Biochemist: The target is the CRISPR type III-B/RAMP module-associated protein Cmr5, from Chloroflexota.

Target sequence: MNPEHNLDYLAAQHAQAIVQSLKADPKKAENTLTKTLGVLQENGVYACFLYLYAREGETGESIVAKMLELFKSLQFPETPNASKKDEVLKYVAEKITADPPRLLLAKEALEQMLIYARYSAKAAQ

Starting minibinder: SERERRQDELLAEYSRLKRQKRAAAAAGDFERAIELQRQLSEVYIEIAEVQEESDDPEKIQTARTMLEFARAAGGTLFVDGDLEIGEKAMKAYQ

Backbone model:
């Protein structure tokens, strides 16, 4: 099996990258990831990105950066830099939300990644 | 269009099955949750096959990526992270 075409592998790989980037405060990371997963599950992908930018500051931007790296691994159209929040939100609306099959893949991949990242942050405490 | 209508029906079916899987897992009915995951994988493949018929190259590329993941997965397209992580978390916190 080719790992770069295994969705579970990619989700786990990027989850570890999130937790590594947030290792200075694993409890804050776990709390942010738990809330982010809830927003994704209840309100969808666009709301998830918006929440991270609106409520989670630098921690949220770090998570967005890894979410965009996951999208690159899924061969989605070229992603903007996470620091350019208006560009990222426009990208998600126009390239992800407006294409329902891509939205489905994005949501499934992000959900798996956030589940793994939440437990990994918990384990790092 | 007929392709779009079929896509909407498949996406609605996916959403329904996903809710049923989450409910089964929450109830501890993991055998049913695993079977629902197999059904979700089948609907996912149908969604990708319908999307591959699009006239938009970016949408075709996404469809082909979805099908590549299905072929690589060997029958468990999306590993059920809730089921696996639940078991691992229970063992880790016992």
């Amino acid at each position: 099996m080719n790992p770069e075409h295994n969705l579970d592998y990619l989700a786990a790989q990027h989850a570890q990258a999130i937790v590594q980037s947030l290792k200075a405060d694993p409890k804050k990371a776990e709390n942010t990831l738990t809330k982010t997963l809830g927003v994704l599950q209840e309100n969808g992908v666009y709301a998830c990105f918006l929440y991270l930018y609106a409520r989670e500051g630098e921690t949220g931007e770090s998570i967005v950066a890894k979410m965009l790296e996951l999208f690159k691994s899924l061969q989605f159209p070229e992603t903007p830099n996470a620091s350019k929040k208006d560009e990222v939100l426009k990208y998600v609306a126009e390239k992800i939300t407006a294409d329902p099959p891509r939205l489905l893949l994005a949501k499934e991949a992000l959900e798996q990644m956030l589940i793994y990242a939440r437990y990994s942050a918990k384990a790092a405490q | 269009s007929e392709r779009e209508r079929r896509q909407d029906e498949l996406l609605a079916e996916y959403s329904r099955l996903k809710r049923q899987k989450r409910a089964a897992a929450a109830a501890g009915d993991f055998e049913r949750a695993i079977e629902l995951q197999r059904q979700l994988s089948e609907v996912y493949i149908e969604i990708a096959e319908v999307q591959e018929e699009s006239d938009d190259p970016e949408k075709i590329q996404t469809a082909r990526t979805m099908l590549e993941f299905a072929r690589a997965a060997g029958g468990t397209l999306f590993v059920d992270g809730d089921l696996e992580i639940g078991e691992k978390a229970m063992k880790a916190y016992q």

Structural biologist: All the structures and binding outcomes here are computed predictions, not measurements.

Biochemist: The binder's loop residue Val79 makes a backbone hydrogen bond to target Gln112. Does Val79 to Phe bind more tightly or more loosely?

Structural biologist: Neither; it is predicted to bind about as well, so Val79 stays. Phenylalanine trades that bond for contact with target Leu7 and Asp8, perhaps an even exchange.

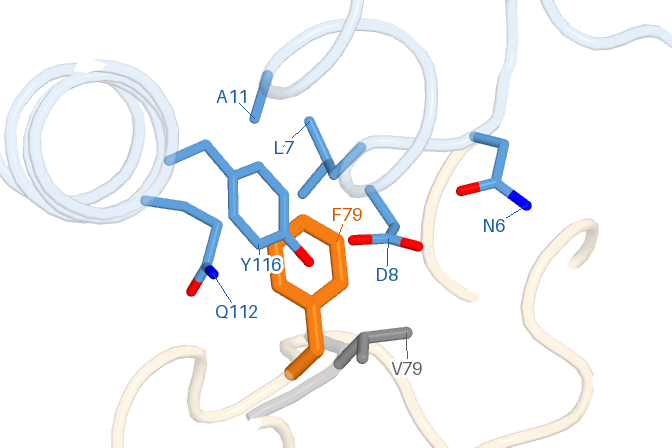
Val79 to Phe near target Leu7, Asp8 and Gln112, with the old side chain gray, the new one orange and target residues blue. Only one of the repeated predictions is pictured each time, with dashes for its possible hydrogen bonds; the text counts only contacts that most of the models share.

Biochemist: Binder Phe69, in helix 3, rests against target His5, Asn6, Leu7, Leu10 and Leu74. What is Phe69 to Lys likely to do to binding?

Structural biologist: The prediction is diminished binding, so the mutation is dropped. Lysine keeps only target Leu7, and its charge probably suits this leucine-rich patch poorly.

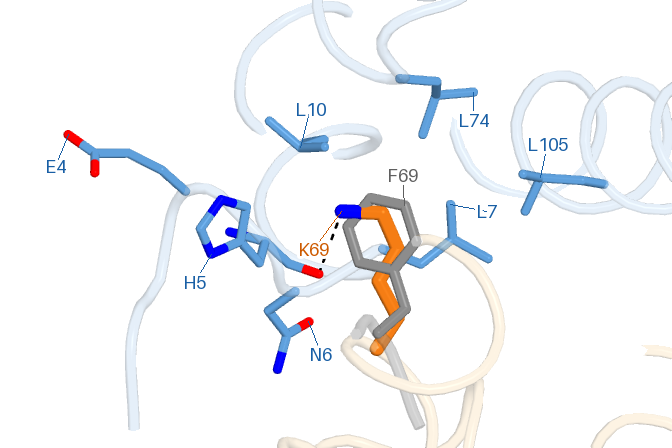
Phe69 to Lys near target Leu7, Leu10 and Leu74.

Biochemist: Binder Tyr44, in helix 2, just grazes target Leu104 and Leu105. Should I expect Tyr44 to Trp to boost binding?

Structural biologist: Yes, a boost is predicted, making this the best design so far. Tryptophan settles against both leucines and target Glu108, its larger ring probably filling space that tyrosine leaves open. Binder Thr65 also gains a hydrogen bond to the backbone of target Leu74.

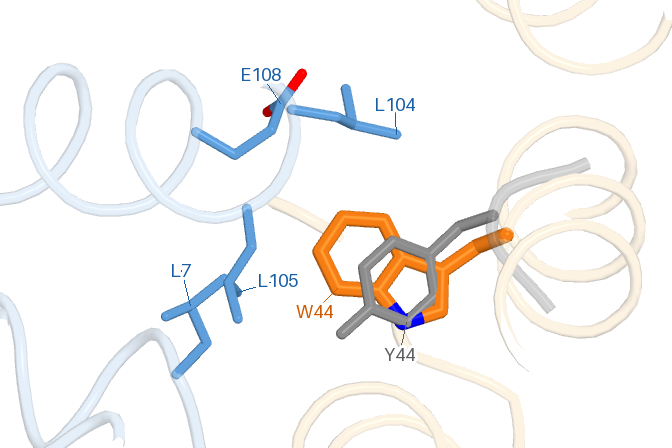
Tyr44 to Trp near target Leu104, Leu105 and Glu108.

Biochemist: In binder helix 3, Thr62 lies against target Arg102 and hydrogen-bonds to it, while Glu68 brushes target His5. How do you rate Thr62 to Tyr with Glu68 to Leu?

Structural biologist: Very harmful, by prediction, and neither is kept. The binder cannot be placed reliably on the target. Tyrosine may be too bulky here, though this variant cannot separate the mutations.

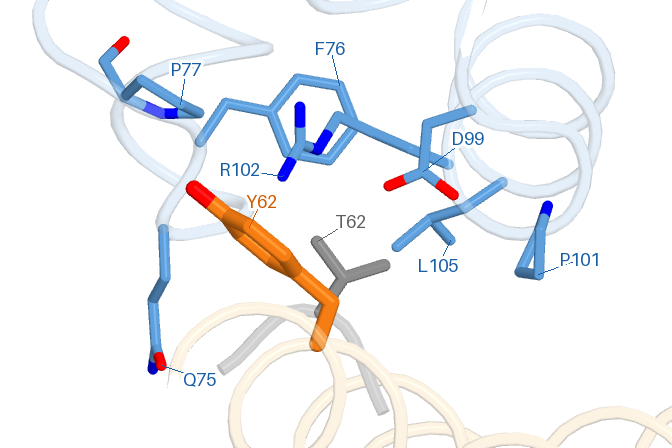
Thr62 to Tyr near target Pro101, Arg102 and Leu105.

Biochemist: Binder Gln51, in helix 2, hydrogen-bonds to target Asp99 and touches Pro101. Is Gln51 to Phe tighter or looser than the best design so far?

Structural biologist: Far looser in the prediction, so Gln51 stays. The ring meets target Pro100 and Pro101 but cannot hydrogen-bond to Asp99, which probably accounts for much of the loss.

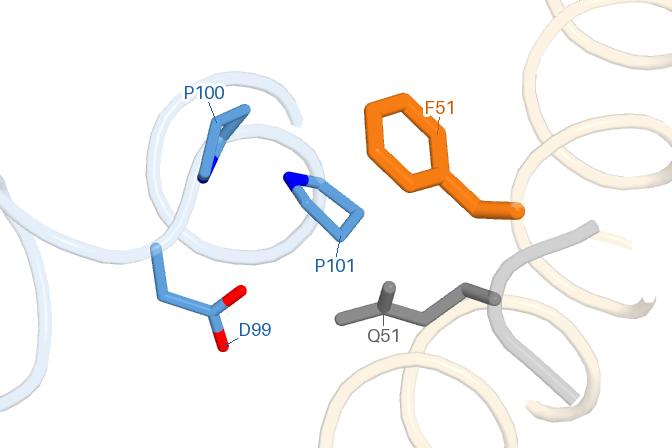
Gln51 to Phe near target Asp99, Pro100 and Pro101.

Biochemist: Binder Gln61, in helix 3, leans on target Gln75 and hydrogen-bonds to it. What is Gln61 to Glu likely to do?

Structural biologist: It is expected to diminish binding and is set aside. Glutamate hardly reaches target Gln75, and binder Thr65 loses its bond to the target backbone. A neutral amide seems the better partner.

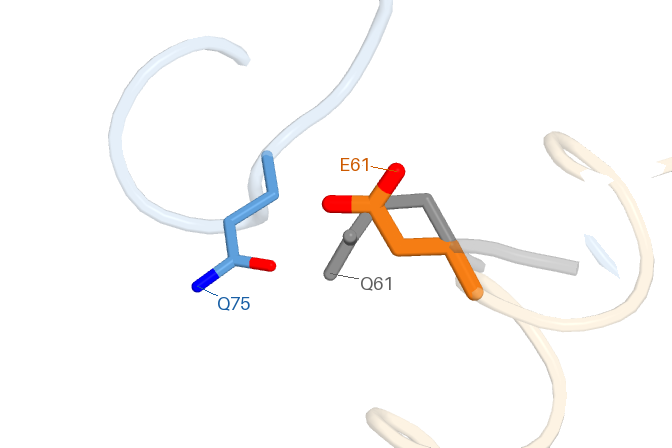
Gln61 to Glu beside target Gln75.

Biochemist: Binder Lys59, also in helix 3, contacts target Asp99. Should I expect a boost from Lys59 to Ser?

Structural biologist: No, expect essentially no change, and Lys59 remains. Serine hydrogen-bonds to target Asp99, but the bond from binder Thr65 to target Leu74 disappears, possibly cancelling the gain.

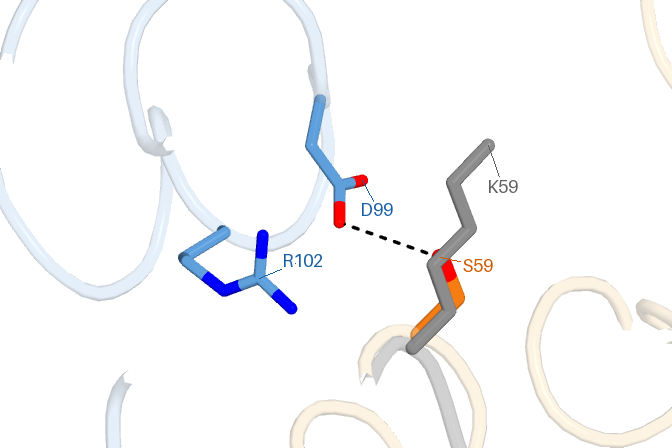
Lys59 to Ser near target Asp99 and Arg102.

Biochemist: Binder Tyr14, in helix 1, covers target Leu104 and Glu108 and hydrogen-bonds to the latter. The binder's loop residue Phe78 touches target Leu7. Rate Tyr14 to Val with Phe78 to Ile.

Structural biologist: The pair is predicted to be very harmful and is discarded. No dependable bound arrangement emerges. Smaller side chains probably leave gaps where the rings sit, but each mutation's share is unknown.

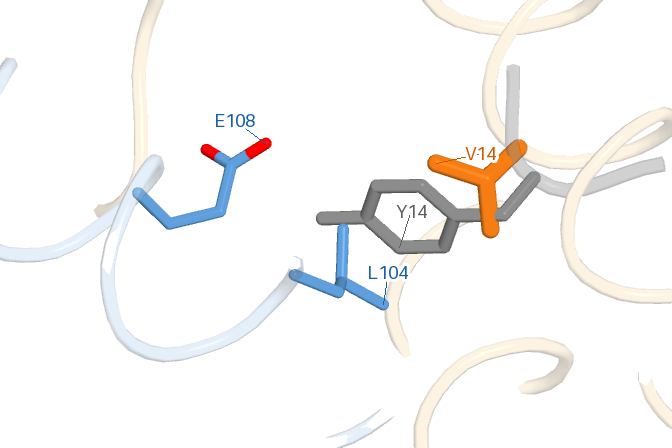
Tyr14 to Val near target Leu104 and Glu108.

Biochemist: Back at binder Gln61, with its bond to target Gln75, does Gln61 to Tyr tighten or loosen binding?

Structural biologist: It loosens predicted binding, so glutamine stays. Tyrosine finds no lasting target contact, and binder Thr65 again loses its hydrogen bond. The ring apparently cannot stand in for the amide.

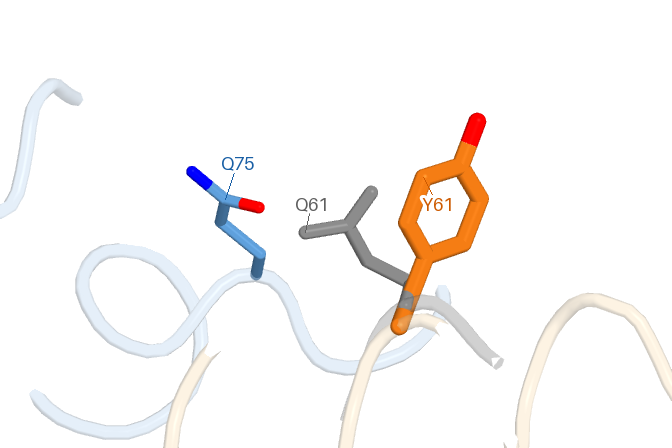
Gln61 to Tyr beside target Gln75.

Biochemist: Binder Gln51 bonds to target Asp99, while binder Phe69 spans the target's N-terminal segment, Leu74 and Leu105. What are Gln51 to Trp and Phe69 to Leu likely to do together?

Structural biologist: Diminish binding greatly, the prediction says, so neither carries forward. Tryptophan touches target Pro101 without bonding to Asp99, and leucine contacts target Met1, Asn6 and Leu7. Binder Glu58 also loses its links to target Pro77, Lys95 and Arg102. The missing Asp99 bond echoes Gln51 to Phe, though either mutation could contribute.

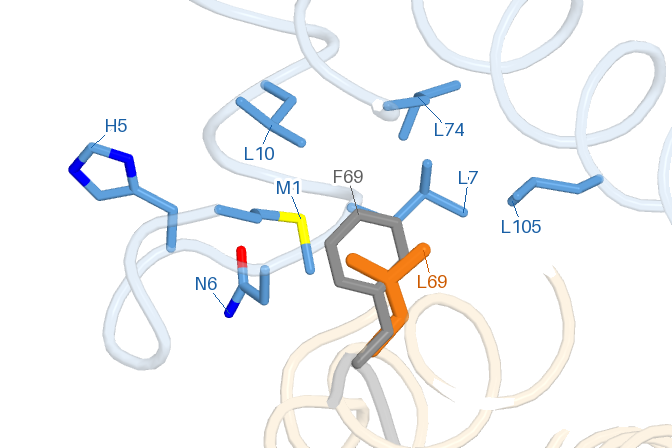
Phe69 to Leu near target Met1, Asn6, Leu7 and Leu74.

Biochemist: Binder Lys59 touches target Asp99, and binder Gln61 bonds to target Gln75. Should I expect Lys59 to Phe with Gln61 to Lys to boost binding?

Structural biologist: No, expect a steep decline; both are dropped. Each new residue touches the same partner, but the hydrogen bonds to target Gln75 and Leu74 vanish, and binder Glu58 switches its salt bridge from target Lys95 to Arg102. Disturbing this polar network plausibly does the damage.

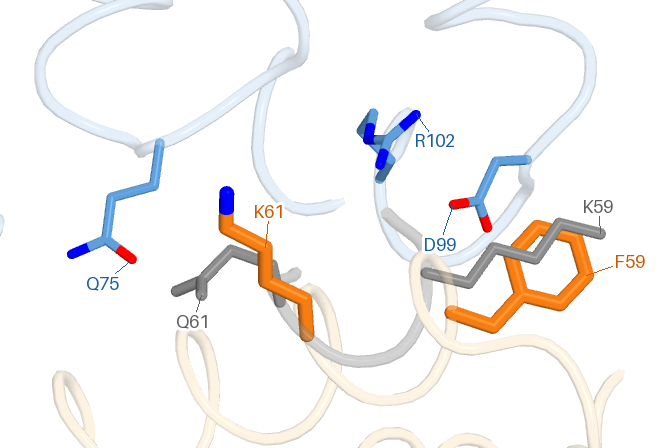
Gln61 to Lys and Lys59 to Phe near target Gln75, Asp99 and Arg102.

Biochemist: Binder Ile45, in helix 2, has no persistent target contact, whereas binder Phe69 covers the patch around target Leu7 and Leu74. How would you rate Ile45 to Val with Phe69 to Gln?

Structural biologist: Beneficial, by prediction, and both join Trp44 in the best design so far. Glutamine hydrogen-bonds to the backbone of target His5 and Leu7 while resting against Asn6 and Leu7. Binder Met66 also gains contact with target Pro101. Satisfying backbone groups with a neutral amide may explain the gain, but valine's part is not isolated.

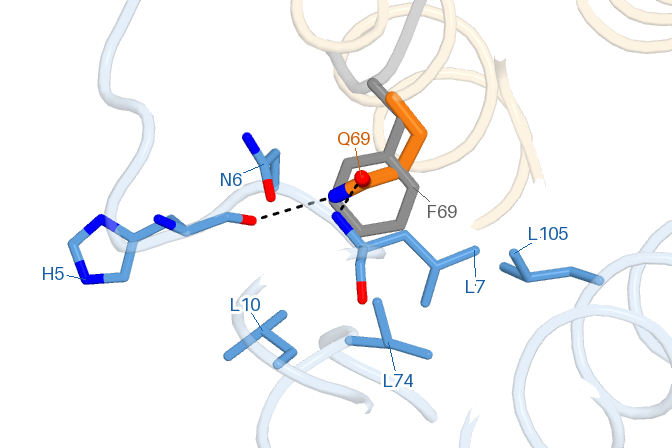
Phe69 to Gln near target His5, Asn6 and Leu7.

Biochemist: Binder Asp82 sits in a loop without consistent target contact. Does Asp82 to Glu bind more tightly or more loosely?

Structural biologist: Neither; computed binding is about the same, and Asp82 stays. Glutamate keeps the charge and likewise finds no stable partner.

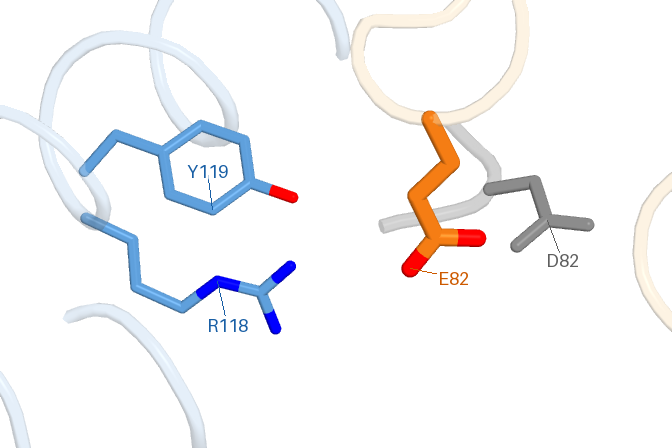
Asp82 to Glu near target Arg118 and Tyr119, with the old binder laid onto the new pose.

Biochemist: Binder Gln51 still engages target Asp99 and Pro101, and binder Glu68 now skims target Gln75. What is Gln51 to His with Glu68 to Leu likely to do?

Structural biologist: Likely nothing to predicted binding, so the pair is not adopted. Leucine only grazes target Met1. Histidine preserves the contact with target Pro101 and the bond to Asp99, suggesting that a ring is acceptable if it makes that bond.

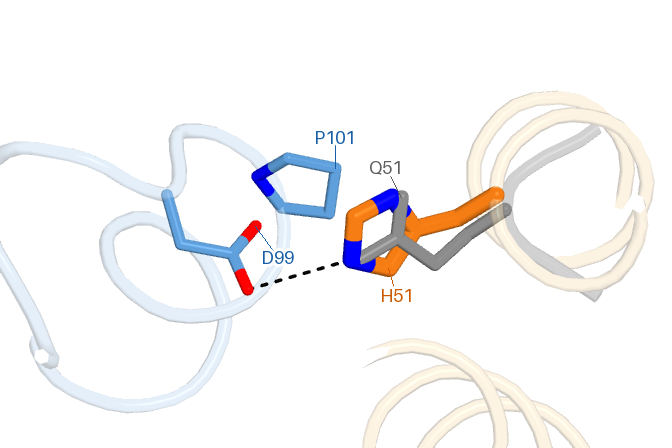
Gln51 to His near target Asp99 and Pro101.

Biochemist: Binder Trp44 lies across target Leu104, Leu105 and Glu108. Binder Thr65 touches target Leu74 and Leu105 and bonds to the former's backbone. Should I expect a boost from Trp44 to Lys with Thr65 to Ser?

Structural biologist: No, expect a large decline, and neither is retained. The modelled complex is too uncertain to give contacts. Putting charge beside the leucines and removing threonine's methyl group could each undermine hydrophobic packing.

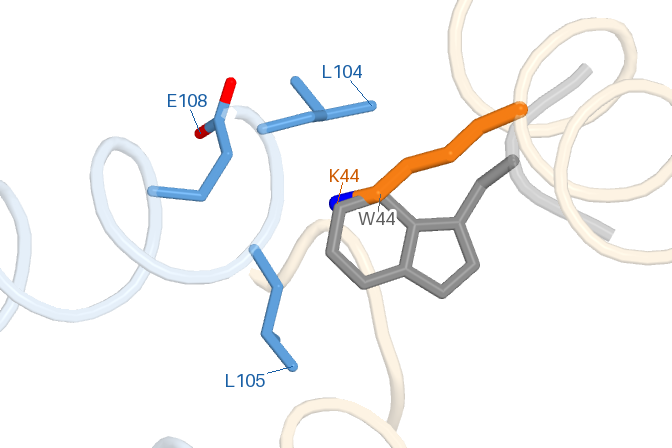
Trp44 to Lys near target Leu104, Leu105 and Glu108, with the variant laid onto the earlier design's pose.

Biochemist: In binder helix 3, Gln69 bonds to the backbone of target His5 and Leu7, and Ala72 touches target Met1 and Asn6. Rate Gln69 to Met with Ala72 to Thr.

Structural biologist: Neutral, by prediction, so the best design so far stands. Methionine nestles against target Leu7, Leu74 and Leu105, while threonine bonds to the backbone of target His5. Together they may compensate for glutamine's lost bonds.

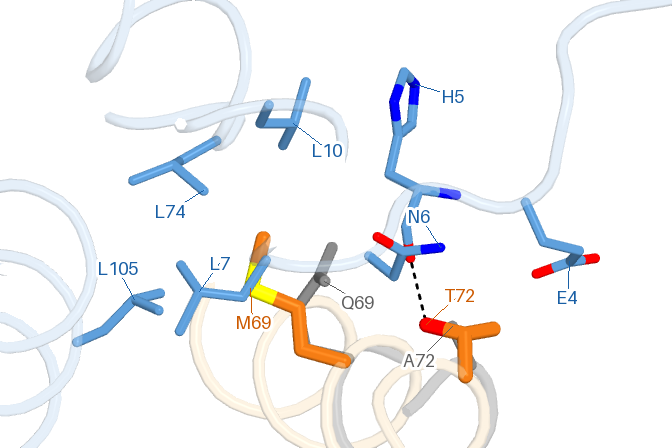
Gln69 to Met and Ala72 to Thr near target His5, Leu7, Leu74 and Leu105.

Biochemist: Binder Lys59 meets target Asp99, and binder Phe78 rests on target Leu7 and Glu108. Is Lys59 to His with Phe78 to Ile tighter or looser?

Structural biologist: Looser, as modelled, and both are left behind. Histidine scarcely reaches target Asp99, and isoleucine contacts target Gln112 instead of the ring's partners. Since serine is tolerated at binder position 59, losing the ring is the likelier cause, though unproven.

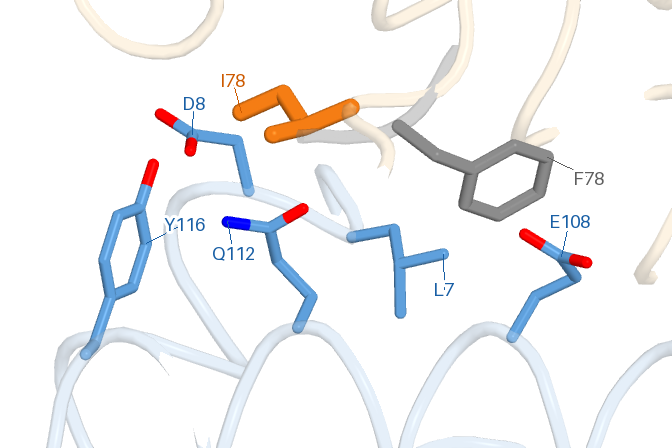
Phe78 to Ile near target Leu7, Glu108 and Gln112.

Biochemist: Binder Glu58, in helix 3, touches target Pro77, forms a salt bridge with Lys95 and makes a backbone hydrogen bond to Arg102. With binder Phe78 still on target Leu7 and Glu108, what are Glu58 to Lys and Phe78 to Leu likely to do?

Structural biologist: They are expected to diminish binding and are not kept. Lysine retains target Pro77 and Arg102 but puts positive charge beside Lys95. Leucine holds only target Leu7, and binder Tyr14 loses its bond to target Glu108. Repulsion and reduced packing may both contribute.

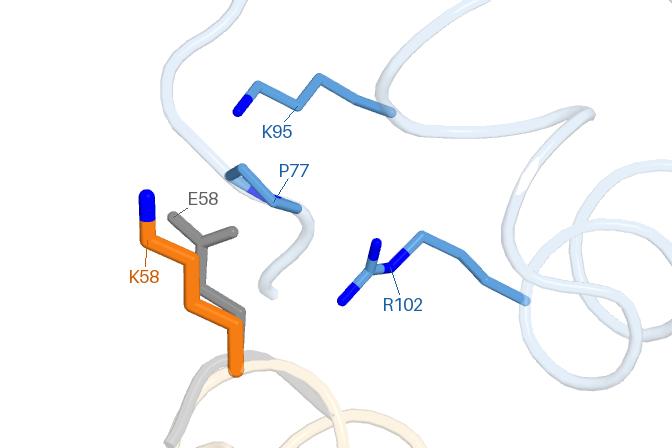
Glu58 to Lys near target Pro77, Lys95 and Arg102.

Biochemist: Which design is best overall?

Structural biologist: The one carrying Tyr44 to Trp, Ile45 to Val and Phe69 to Gln. It is predicted to bind far better than the start, with a confidently modelled interface.

Final sequence: SERERRQDELLAEYSRLKRQKRAAAAAGDFERAIELQRQLSEVWVEIAEVQEESDDPEKIQTARTMLEQARAAGGTLFVDGDLEIGEKAMKAYQ

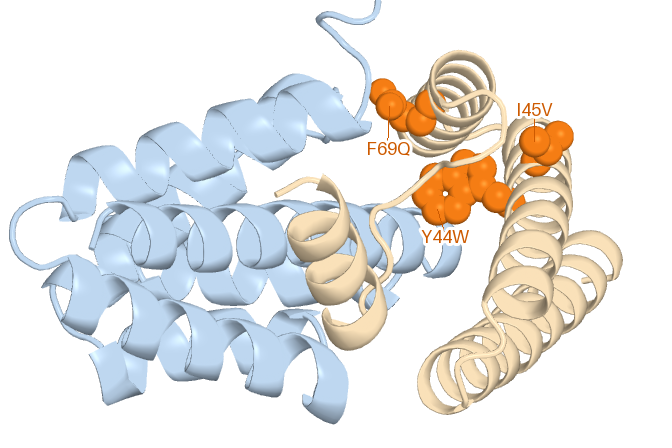
The whole final complex, with the target pale blue, the binder pale orange and side chains that differ from the start as orange spheres.

Biochemist: What does this target want from a binder?

Structural biologist: The predictions favor broad aromatic cover around target Leu104, Leu105, Glu108 and Leu7. That means tryptophan at binder position 44, probably supported by Tyr14 and Phe78, although their evidence comes from paired mutations.

Around that, they favor well-matched polar groups. Binder position 51 suits a hydrogen-bond donor for target Asp99, either glutamine or histidine, and position 61 suits glutamine facing target Gln75. An acid at binder position 58 appears to complement target Lys95, while binder Thr62 and Thr65 bond to target Arg102 and the Leu74 backbone. Binder position 69 suits a neutral residue, either glutamine bonding to the target backbone or, alongside Thr72, methionine against the leucines.

The predictions argue against lysine at binder position 69, rings at 51 that forfeit the hydrogen bond, and charged or aromatic replacements at 61. Less certainly, they disfavor lysine at 44 or 58, bulk at 62, and smaller aliphatic side chains at 14 and 78.